# Tuning an antibody against a phage tail assembly protein

The starting design is an antibody Fv set against a phage tail assembly protein from Thermodesulfobacteriota. Every structure and outcome here comes from computation, and none from an experiment.

Target: MRTVDIELKYPVTVDGHEYKKLSMRAPKVRDQIVAQKASGKEEMELTLFANLCEITPDVLEELELADYSQLHSAYHDFLS

Starting design: VH: QVQLQESGPGLVKPSETLSLTCTVSGGSVRYHYWSWIRQPPGKGLEWIGYIDLYGGTNYNPSLRSRVTISVDTSKNQFSLKLSSVTAADTAVYYCARVTASRYRGGFSIAIWGQGTMVTVSS VL: DIQMTQSPSSLSASVGDRVTITCQASQDISTFLNWYQQKPGKAPKLLIYDASSLLTGVPSRFSGSGSGTDFTFTISSLQPEDIATYYCQQGGGNPLTFGLGTKVDIK

Backbone model:
């Protein structure tokens, strides 16, 4: 399985668990189909990235935007 | 400060369906993994199953034919149904929020309800 | 199923003693092992996740180590409030499975 590691510049803590790094797997068509069931574009992307990183969306909601931008870049790198 | 509270009958007759509800307060039931765990009196912990972000379920194979876990977003609750119960199903039942991460303990359980005792007896 | 063999099943120690509990998985689970404390009449509490990471707010006398199949949980200096049953749990494979527990008492 293709994956890419993302080192967080600003680690986050959710439910007492510290996240210093995330790992995104390469997206499949199934991942897009599942994410399209979300109720809006922002929620759809958050759900997609959370699924690809195999975490809950609340972890991504706590990220600084600089770190979220890294996830966005990693996702688009998989598409090229 | 998410809090979980189990509710349901404490006594269930053999062959009937055990039905429990977990009420989530201080947070949303949406977009989280939710699980049920049970503990027979004086014994260890047994995982029953979980429901994922997308409504997909994963059940302990030993219970799979009898178990349904579901989410009701309108009531901010999730539930357990266990059919065809016997005395072996007597236990304390816990609802829980699962923290899922490929690199953080895999699946771990940081938030538990208080537990509710269910006795199966005629 | 991934079986978790936890030992000992019970132990008694004095206040201040170092306590060690082991857990062995029937197959490689990487670091996907968690430790819980359960006091009588209470829900379990997560202490350690990812084999060695301390949950926020958990006292530093608790620690964990190991990877693969062999894991260790340690209380560096046993306190009276540490009387409980301790469980390991693997989080890497379905079904999620717990060890049978280790009951810790004070002499």
């Amino acid at each position: 399985m293709r994956t890419v590691d993302i080192e967080l510049k600003y680690p986050v803590t959710v439910d007492g668990h510290e996240y210093k790094k995330l790992s995104m797997r390469a997206p499949k068509v199934r991942d897009q189909i599942v994410a399209q069931k979300a109720s809006g574009k922002e929620e759809m992307e958050l759900t997609l990235f959370a699924n690809l990183c195999e975490i809950t969306p609340d972890v991504l909601e706590e990220l600084e935007l600089a770190d979220y931008s890294q996830l966005h870049s990693a996702y688009h790198d998989f598409l090229s | 400060q998410v809090q979980l509270q189990e509710s349901g009958p404490g006594l269930v007759k053999p062959s009937e369906t055990l039905s429990l509800t977990c009420t989530v307060s201080g947070g949303s039931v949406r977009y989280h993994y939710w699980s049920w765990i049970r503990q027979p009196p004086g014994k260890g912990l047994e995982w029953i199953g979980y429901i994922d972000l997308y409504g997909g379920t994963n059940y302990n194979p030993s219970l799979r034919s009898r178990v349904t876990i579901s989410v009701d977003t309108s009531k901010n609750q999730f539930s357990l149904k266990l059919s065809s119960v016997t005395a072996a199903d007597t236990a304390v039942y816990y609802c829980a929020r699962v923290t899922a991460s490929r690199y953080r303990g895999g699946f771990s359980i940081a938030i538990w309800g208080q537990g509710t005792m269910v006795t199966v007896s005629s | 199923d991934i079986q978790m063999t936890q030992s000992p099943s019970s132990l008694s120690a004095s206040v201040g003693d170092r306590v060690t509990i082991t857990c062995q998985a029937s197959q490689d689970i990487s670091t996907f092992l968690n430790w819980y404390q359960q006091k009588p009449g209470k829900a379990p509490k997560l202490l350690i996740y990812d084999a060695s990471s301390l949950l926020t707010g958990v006292p530093s006398r608790f620690s964990g180590s190991g990877s693969g199949t062999d894991f260790t949980f340690t209380i560096s200096s046993l306190q009276p409030e540490d009387i409980a049953t301790y469980y390991c749990q693997q989080g890497g494979g379905n079904p999620l499975t717990f060890g049978l527990g280790t009951k810790v008492d004070i002499k």

Antibody residues carry H: for the heavy chain or L: for the light chain, and target residues have no prefix. Numbering is sequential along each chain, not an antibody scheme.

CDR-H1 and CDR-H2 rest on the target's helices, around Glu43, Thr47, Pro57 and Asp58. CDR-H3 reaches from Asp15 and His17 across to Ser23 and Glu54, while the light chain holds the stretch from Gly16 to Glu18. Each design below is made from, and compared with, the best so far, called the parent.

## Design 1: H:Y31R/H:D52Y

H:Tyr31 hydrogen-bonds to Glu43 and touches Pro57, while H:Asp52 has no steady contact. The pair of mutations is predicted to be beneficial and is carried forward.

H:Arg31 forms salt bridges with Glu43 and Glu61 and leans on Leu46. H:Tyr52 lies against Pro57 and hydrogen-bonds to Thr47. Adding a positive charge and removing a negative one probably suits this acidic surface, though either mutation could be responsible.

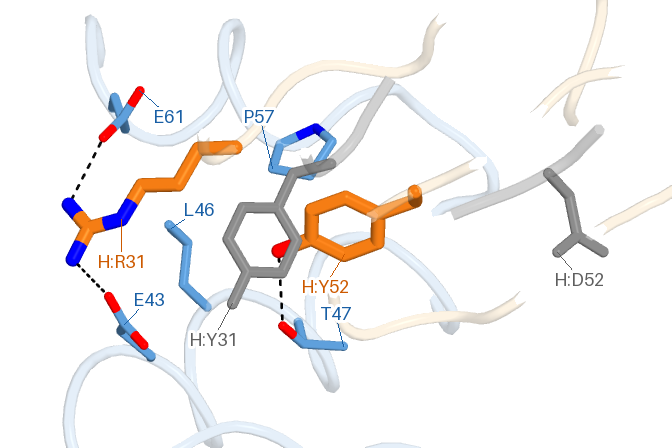
H:Y31R/H:D52Y near Glu43, Thr47, Pro57 and Glu61, with old side chains in gray, new ones in orange and target residues in blue. Throughout, dashed lines are the polar contacts of just the one model drawn; the description keeps to bonds found in a majority of the models.

## Design 2: H:R31Y/H:R102L/L:L55Q

H:Arg31 bridges Glu43 and Glu61, H:Arg102 only grazes Ile55, and L:Leu55 rests on Gly16 and His17. The modelled interaction gets much weaker.

The variant has no reliable pose, so its contacts cannot be read. Removing arginines opposite an acidic surface is a plausible cause, but so is making L:55 polar.

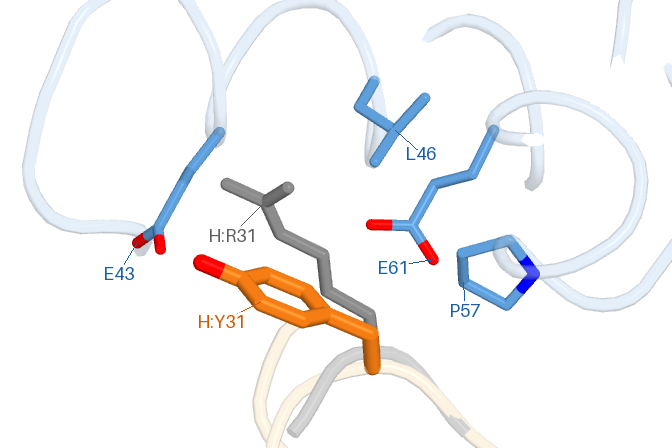
H:R31Y laid onto the parent's pose, beside Glu43, Leu46, Pro57 and Glu61.

## Design 3: L:Y49W

The framework residue L:Tyr49 lies against His17 and hydrogen-bonds to the Glu18 backbone. Tryptophan here is predicted to be deleterious.

The larger ring touches His17, Glu18 and Tyr19 but loses the hydrogen bond. Extra surface apparently does not make up for a well-placed hydroxyl.

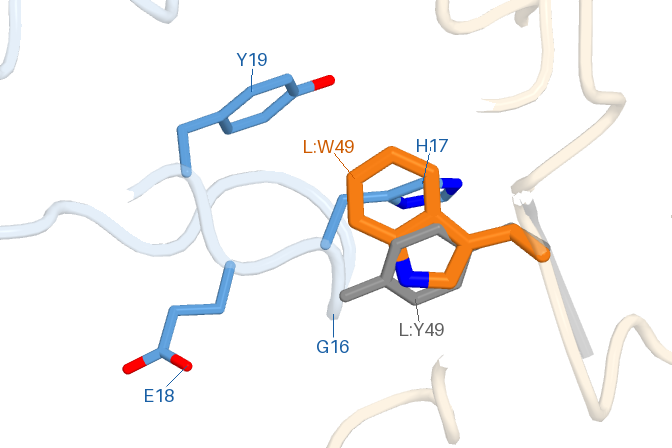
L:Y49W beside the target's Gly16 to Tyr19.

## Design 4: H:Y54F/H:T99H/H:Y103H

H:Tyr54 touches Ala38 and Glu43, H:Thr99 meets Asp15 and His17, and H:Tyr103 covers Lys21 to Ser23. With all three replaced, the modelled interaction weakens.

H:Phe54 stays on the helices and H:His99 gains hydrogen bonds to Asp15 and Tyr19. However, H:His103 hardly reaches the target, and H:Tyr33 loses Thr56 and Pro57. The lost packing may outweigh the new bonds.

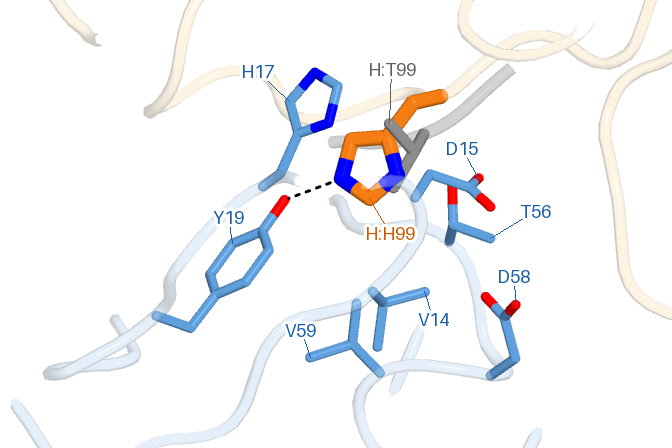
H:T99H among Val14, Asp15, His17, Tyr19 and Asp58.

## Design 5: H:R97K/H:A100Y/H:S101N

In CDR-H3, H:Arg97 pairs with Asp15, H:Ala100 touches Tyr19 and Ile55, and H:Ser101 skims His17 and Tyr19. The modelled interaction gets stronger, making this the new parent.

H:Lys97 forms salt bridges with both Asp15 and Asp58. H:Tyr100 hydrogen-bonds to Glu54, and H:Asn101 settles on Ile55. Together they seem to match the loop better to the acidic groups around it.

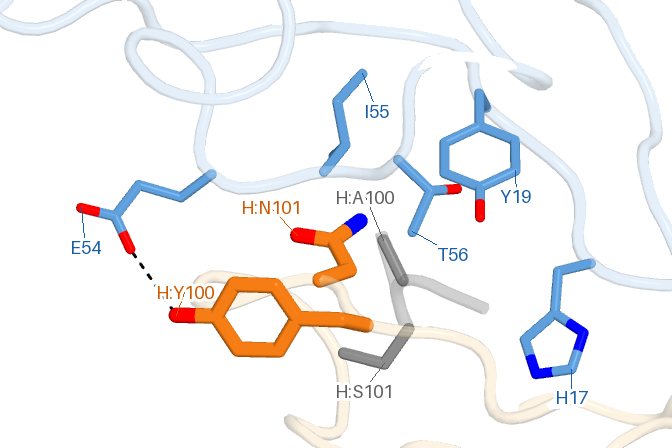
H:A100Y/H:S101N near Tyr19, Glu54, Ile55 and Thr56.

## Design 6: H:Y103L

H:Tyr103 now rests on Ser23. Swapping it for leucine is predicted to be neutral, and the parent stays.

H:Leu103 spreads over Lys21, Leu22 and Ser23, suggesting that this spot needs neither a ring nor a hydroxyl.

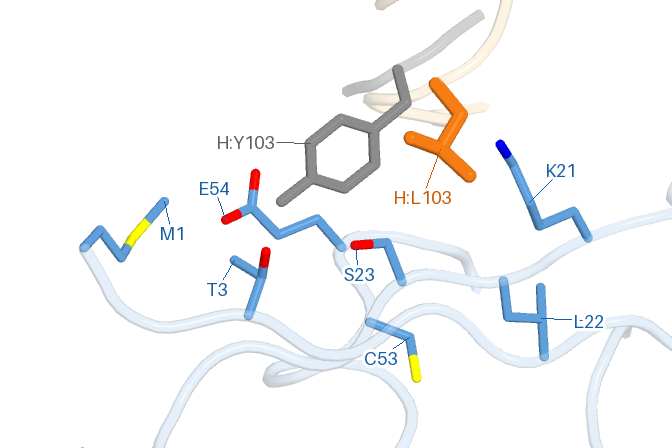
H:Y103L near Lys21, Leu22, Ser23 and Glu54.

## Design 7: H:H32R

H:His32 sits against Asp58 and hydrogen-bonds to it. Arginine is predicted to be strongly beneficial, and it joins the parent.

H:Arg32 forms salt bridges with Asp58 and Glu61. Histidine is shorter and mostly uncharged at neutral pH, so the gain likely comes from a full positive charge that reaches both carboxylates on this helix. Nearby, H:Tyr54 picks up a hydrogen bond to Thr47.

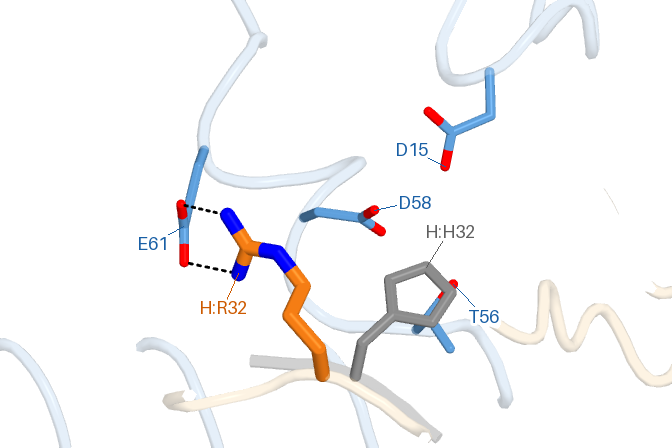
H:H32R with Asp15, Thr56, Asp58 and Glu61.

## Design 8: L:L55F

L:Leu55 nestles against Gly16 and His17. With phenylalanine, the modelled interaction gets weaker.

The ring extends to Asp15, while H:Ile111 loses its contact with that residue. A bulkier side chain may crowd its heavy-chain neighbour.

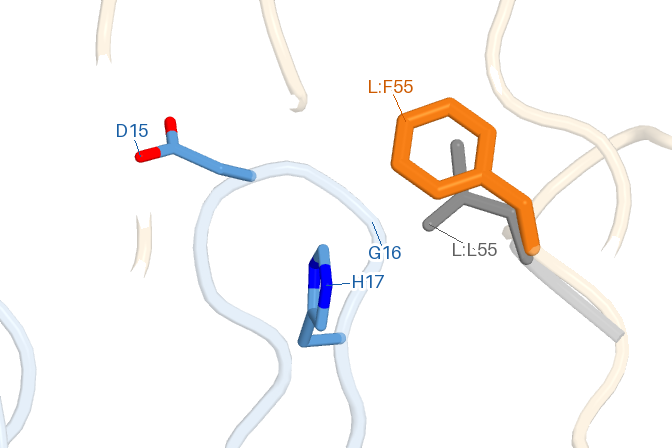
L:L55F beside Asp15, Gly16 and His17.

## Design 9: H:Y54F/H:Y103F

H:Tyr54 lies on Lys37, Ala38 and Thr47 and hydrogen-bonds to Glu43 and Thr47. H:Tyr103 touches Ser23 and Glu54. Removing both hydroxyls leaves the modelled interaction about the same, so the parent is retained.

Both rings keep their packing, and H:Phe103 also reaches Met1. At H:54, the ring appears to matter more than the hydrogen bonds.

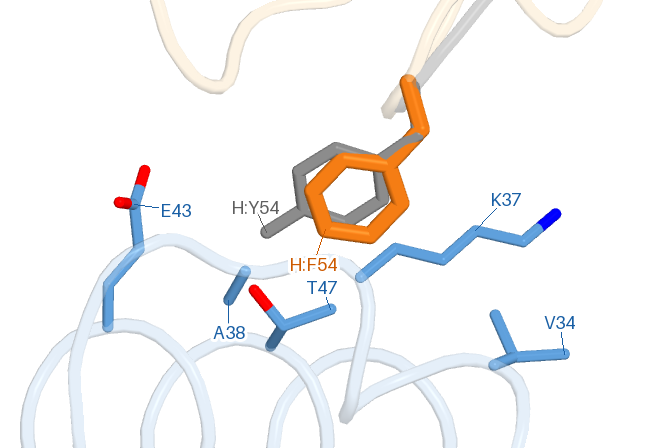
H:Y54F among Val34, Lys37, Ala38, Glu43 and Thr47.

## Design 10: H:Y54L/H:Y100N/H:G105K

H:Tyr54 sits on the helices, H:Tyr100 engages Glu54 to Thr56, and H:Gly105 has no lasting contact. This combination is predicted to be strongly deleterious.

H:Leu54 keeps some packing, but H:Asn100 only brushes the target and H:Lys105 finds no partner. H:Arg102 also loses its backbone hydrogen bond to Glu54. A looser CDR-H3 is one likely cause, and the added positive charge offers no rescue.

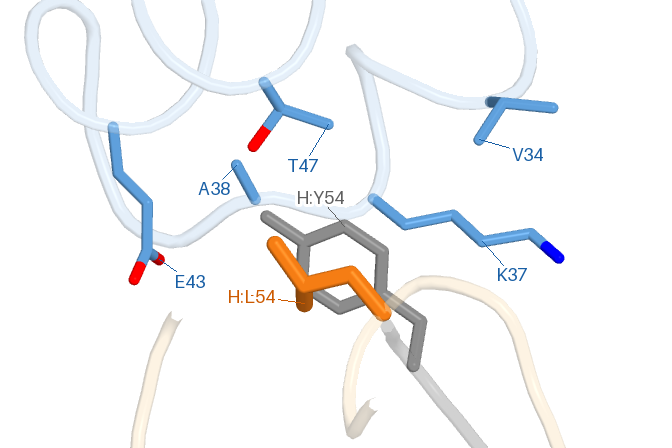
H:Y54L near Lys37, Ala38, Glu43 and Thr47.

## Design 11: H:R30S/L:Y49V/L:L55I

H:Arg30 pairs with Glu43, L:Tyr49 holds His17 and the Glu18 backbone, and L:Leu55 covers Gly16 and His17. The modelled interaction becomes far weaker.

L:Ile55 keeps leucine's contacts, but H:Ser30 has no steady partner and L:Val49 cannot bond to Glu18. The H:Arg32 bridge to Asp58 goes too. Polar contacts are lost on both chains, and their shares cannot be separated.

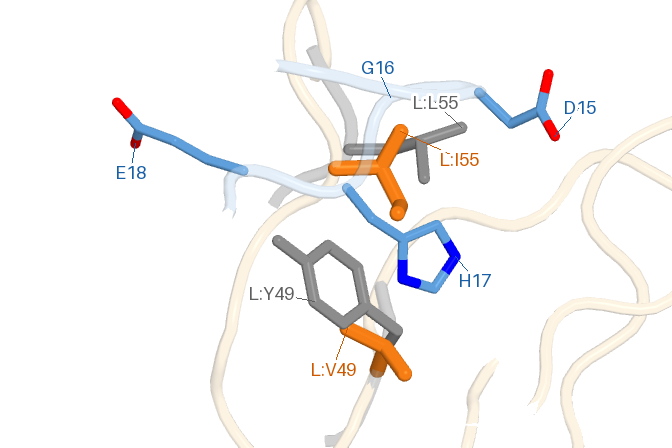
L:L55I/L:Y49V beside the target's Asp15 to Glu18.

## Design 12: H:Y54L/L:L55N/L:T56S

H:Tyr54 contacts Lys37, Ala38, Glu43 and Thr47, L:Leu55 touches Gly16 and His17, and L:Thr56 hydrogen-bonds to the Gly16 backbone. These mutations are predicted to be deleterious.

H:Leu54 keeps the packing without the hydrogen bonds. L:Asn55 lets go of His17, and L:Ser56 bonds to Gly16 only through its backbone. The smaller side chains probably fit less snugly.

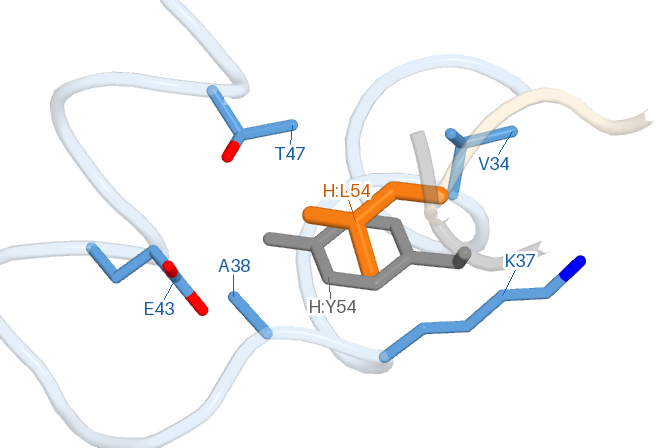
H:Y54L with Val34, Lys37, Ala38, Glu43 and Thr47.

## Design 13: H:I111S/L:Y49F

H:Ile111 leans on Asp15, and L:Tyr49 meets His17 and the Glu18 backbone. Changing both weakens the modelled interaction.

H:Ser111 scarcely reaches Asp15, and L:Phe49 keeps His17 but drops the hydrogen bond. Every replacement tried at L:49 loses that bond, which points to a role for the hydroxyl, though H:I111S may contribute here.

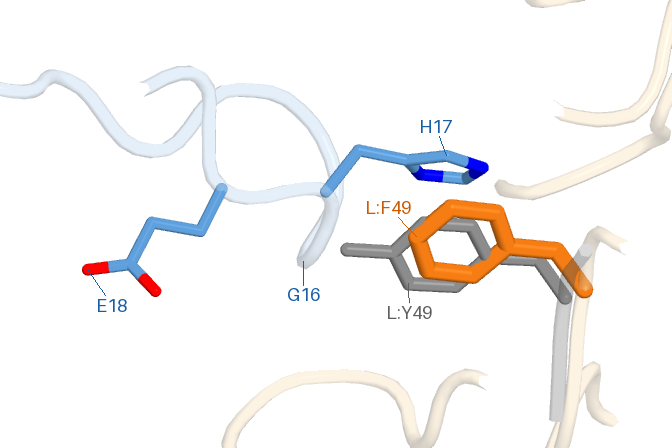
L:Y49F beside Gly16, His17 and Glu18.

## Design 14: H:R31F/H:R32H/H:T99Q

H:Arg31 pairs with Glu61, H:Arg32 with Asp58 and Glu61, and H:Thr99 touches His17. The predicted effect is strongly deleterious.

H:Phe31 and H:His32 stay in contact but form no salt bridges. H:Gln99 gains hydrogen bonds to Asp15, Tyr19, Thr56 and Asp58, yet these apparently cannot replace the charges. That agrees with design 7, which isolates the predicted value of H:Arg32.

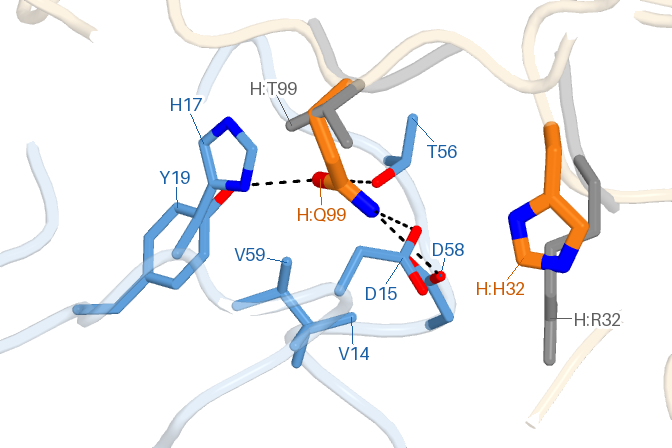
H:T99Q/H:R32H near Asp15, Tyr19, Thr56 and Asp58.

## Design 15: H:R30L/H:Y54N/H:V98G

H:Arg30 forms a salt bridge with Glu43, H:Tyr54 lies across the helices, and H:Val98 grazes Thr56. The modelled interaction weakens sharply.

Neither H:Leu30 nor H:Asn54 holds a steady contact. H:Gly98 still skims Thr56, but H:Tyr100 loses its hydrogen bond to Glu54 and its packing on Ile55. Beyond the direct losses, glycine may make CDR-H3 too flexible.

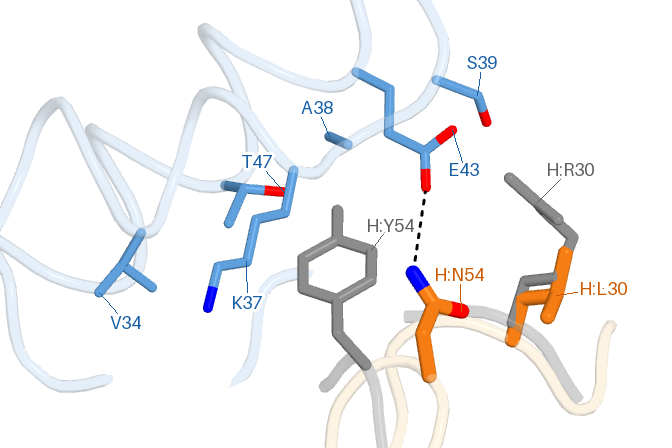
H:Y54N/H:R30L near Lys37, Ala38, Glu43 and Thr47.

## Design 16: L:T31S

L:Thr31, in CDR-L1, has no steady target contact. The mutation is predicted to be neutral and is not kept.

Serine makes no contact either, as expected for a conservative change away from the interface.

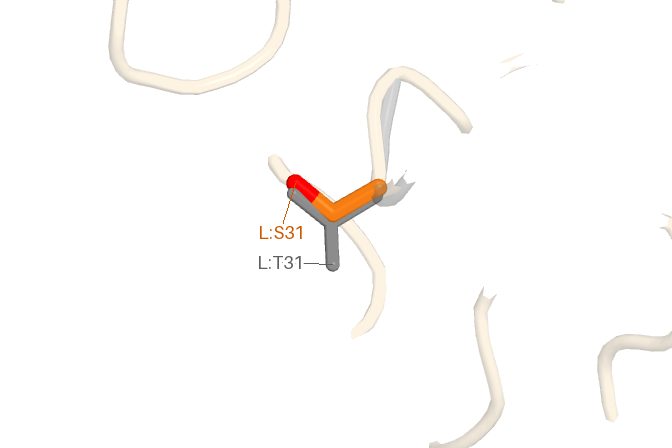
L:T31S, with no target residue close enough to draw.

## Design 17: H:W34L/H:L53V/L:N94L

H:Leu53 touches Pro57, while H:Trp34 and L:Asn94 have no lasting contact. Together the mutations are predicted to be beneficial, and this becomes the parent.

None of the new side chains steadily touches the target. H:Tyr52 takes over at Pro57, H:Arg31 gains a backbone hydrogen bond to Asp58, and H:Arg30 loses its bridge to Glu43. The loops may have resettled, but the contacts do not clearly explain the gain.

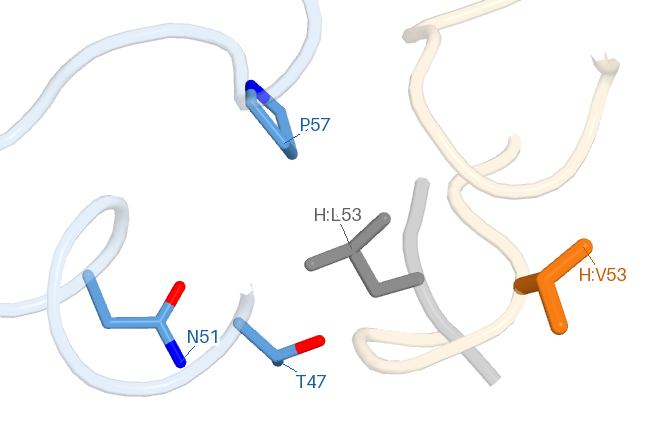
H:L53V near Thr47, Asn51 and Pro57.

## Design 18: H:R102L/H:Y103F

H:Arg102 holds Glu54 through a salt bridge and a backbone hydrogen bond, and H:Tyr103 touches Ser23 and Glu54. The modelled interaction gets weaker.

H:Leu102 keeps the backbone bond but not the salt bridge, while H:Phe103 adds Met1. Since H:Y103F was part of a neutral pair in design 9, the missing charge is the likelier cause.

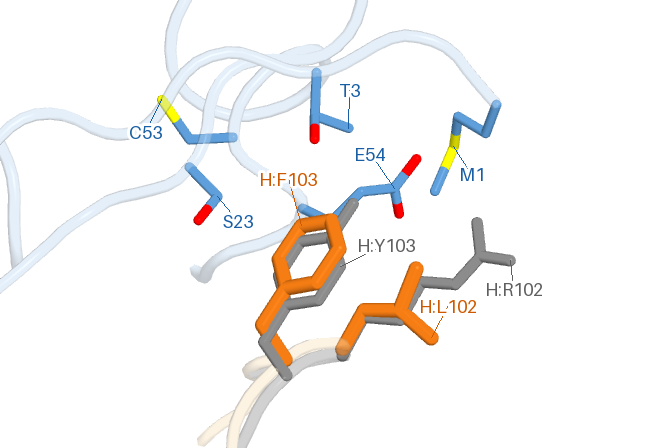
H:Y103F/H:R102L near Met1, Ser23, Cys53 and Glu54.

## The best design

Design 17 is the best overall, with a confidently modelled interface and predicted binding far stronger than at the start. It carries H:Y31R/H:H32R/H:W34L/H:D52Y/H:L53V/H:R97K/H:A100Y/H:S101N/L:N94L.

Final design: VH: QVQLQESGPGLVKPSETLSLTCTVSGGSVRRRYLSWIRQPPGKGLEWIGYIYVYGGTNYNPSLRSRVTISVDTSKNQFSLKLSSVTAADTAVYYCAKVTYNRYRGGFSIAIWGQGTMVTVSS VL: DIQMTQSPSSLSASVGDRVTITCQASQDISTFLNWYQQKPGKAPKLLIYDASSLLTGVPSRFSGSGSGTDFTFTISSLQPEDIATYYCQQGGGLPLTFGLGTKVDIK

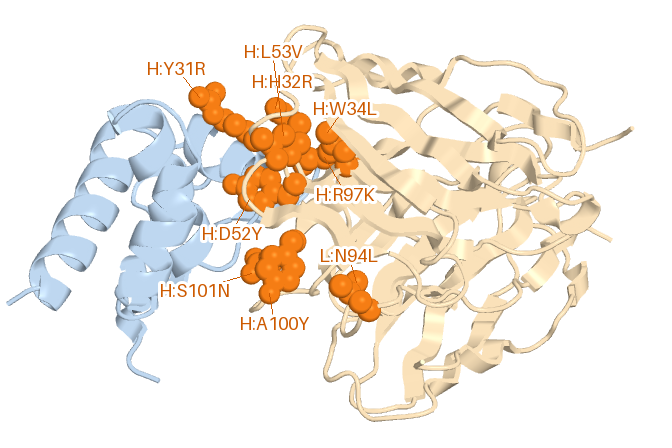
The whole final complex, with the target in pale blue, the antibody in pale orange and side chains that differ from the start as orange spheres.

## What this target wants

The predictions favor positive charges placed directly against the target's acidic residues. The clearest case is H:Arg32 at Asp58 and Glu61. Support from combined mutations extends to H:Arg31 at Glu43 and Glu61, H:Lys97 at Asp15 and Asp58, and H:Arg102 at Glu54.

They also favor aromatic packing: tyrosine at H:52 against Pro57, tyrosine or phenylalanine at H:54 on the helices, and tyrosine at H:100 over Glu54 and Ile55. H:103 tolerates leucine or phenylalanine. Along Asp15 to Glu18, the preferred fit is the original one, with L:Tyr49 bonding to the backbone alongside L:Leu55, L:Thr56 and H:Ile111.

The models argue against larger side chains at L:49 or L:55, and against trading salt bridges or packing for extra hydrogen bonds. Designs that shrink H:54 or H:100 also fare worse, though always with other mutations present.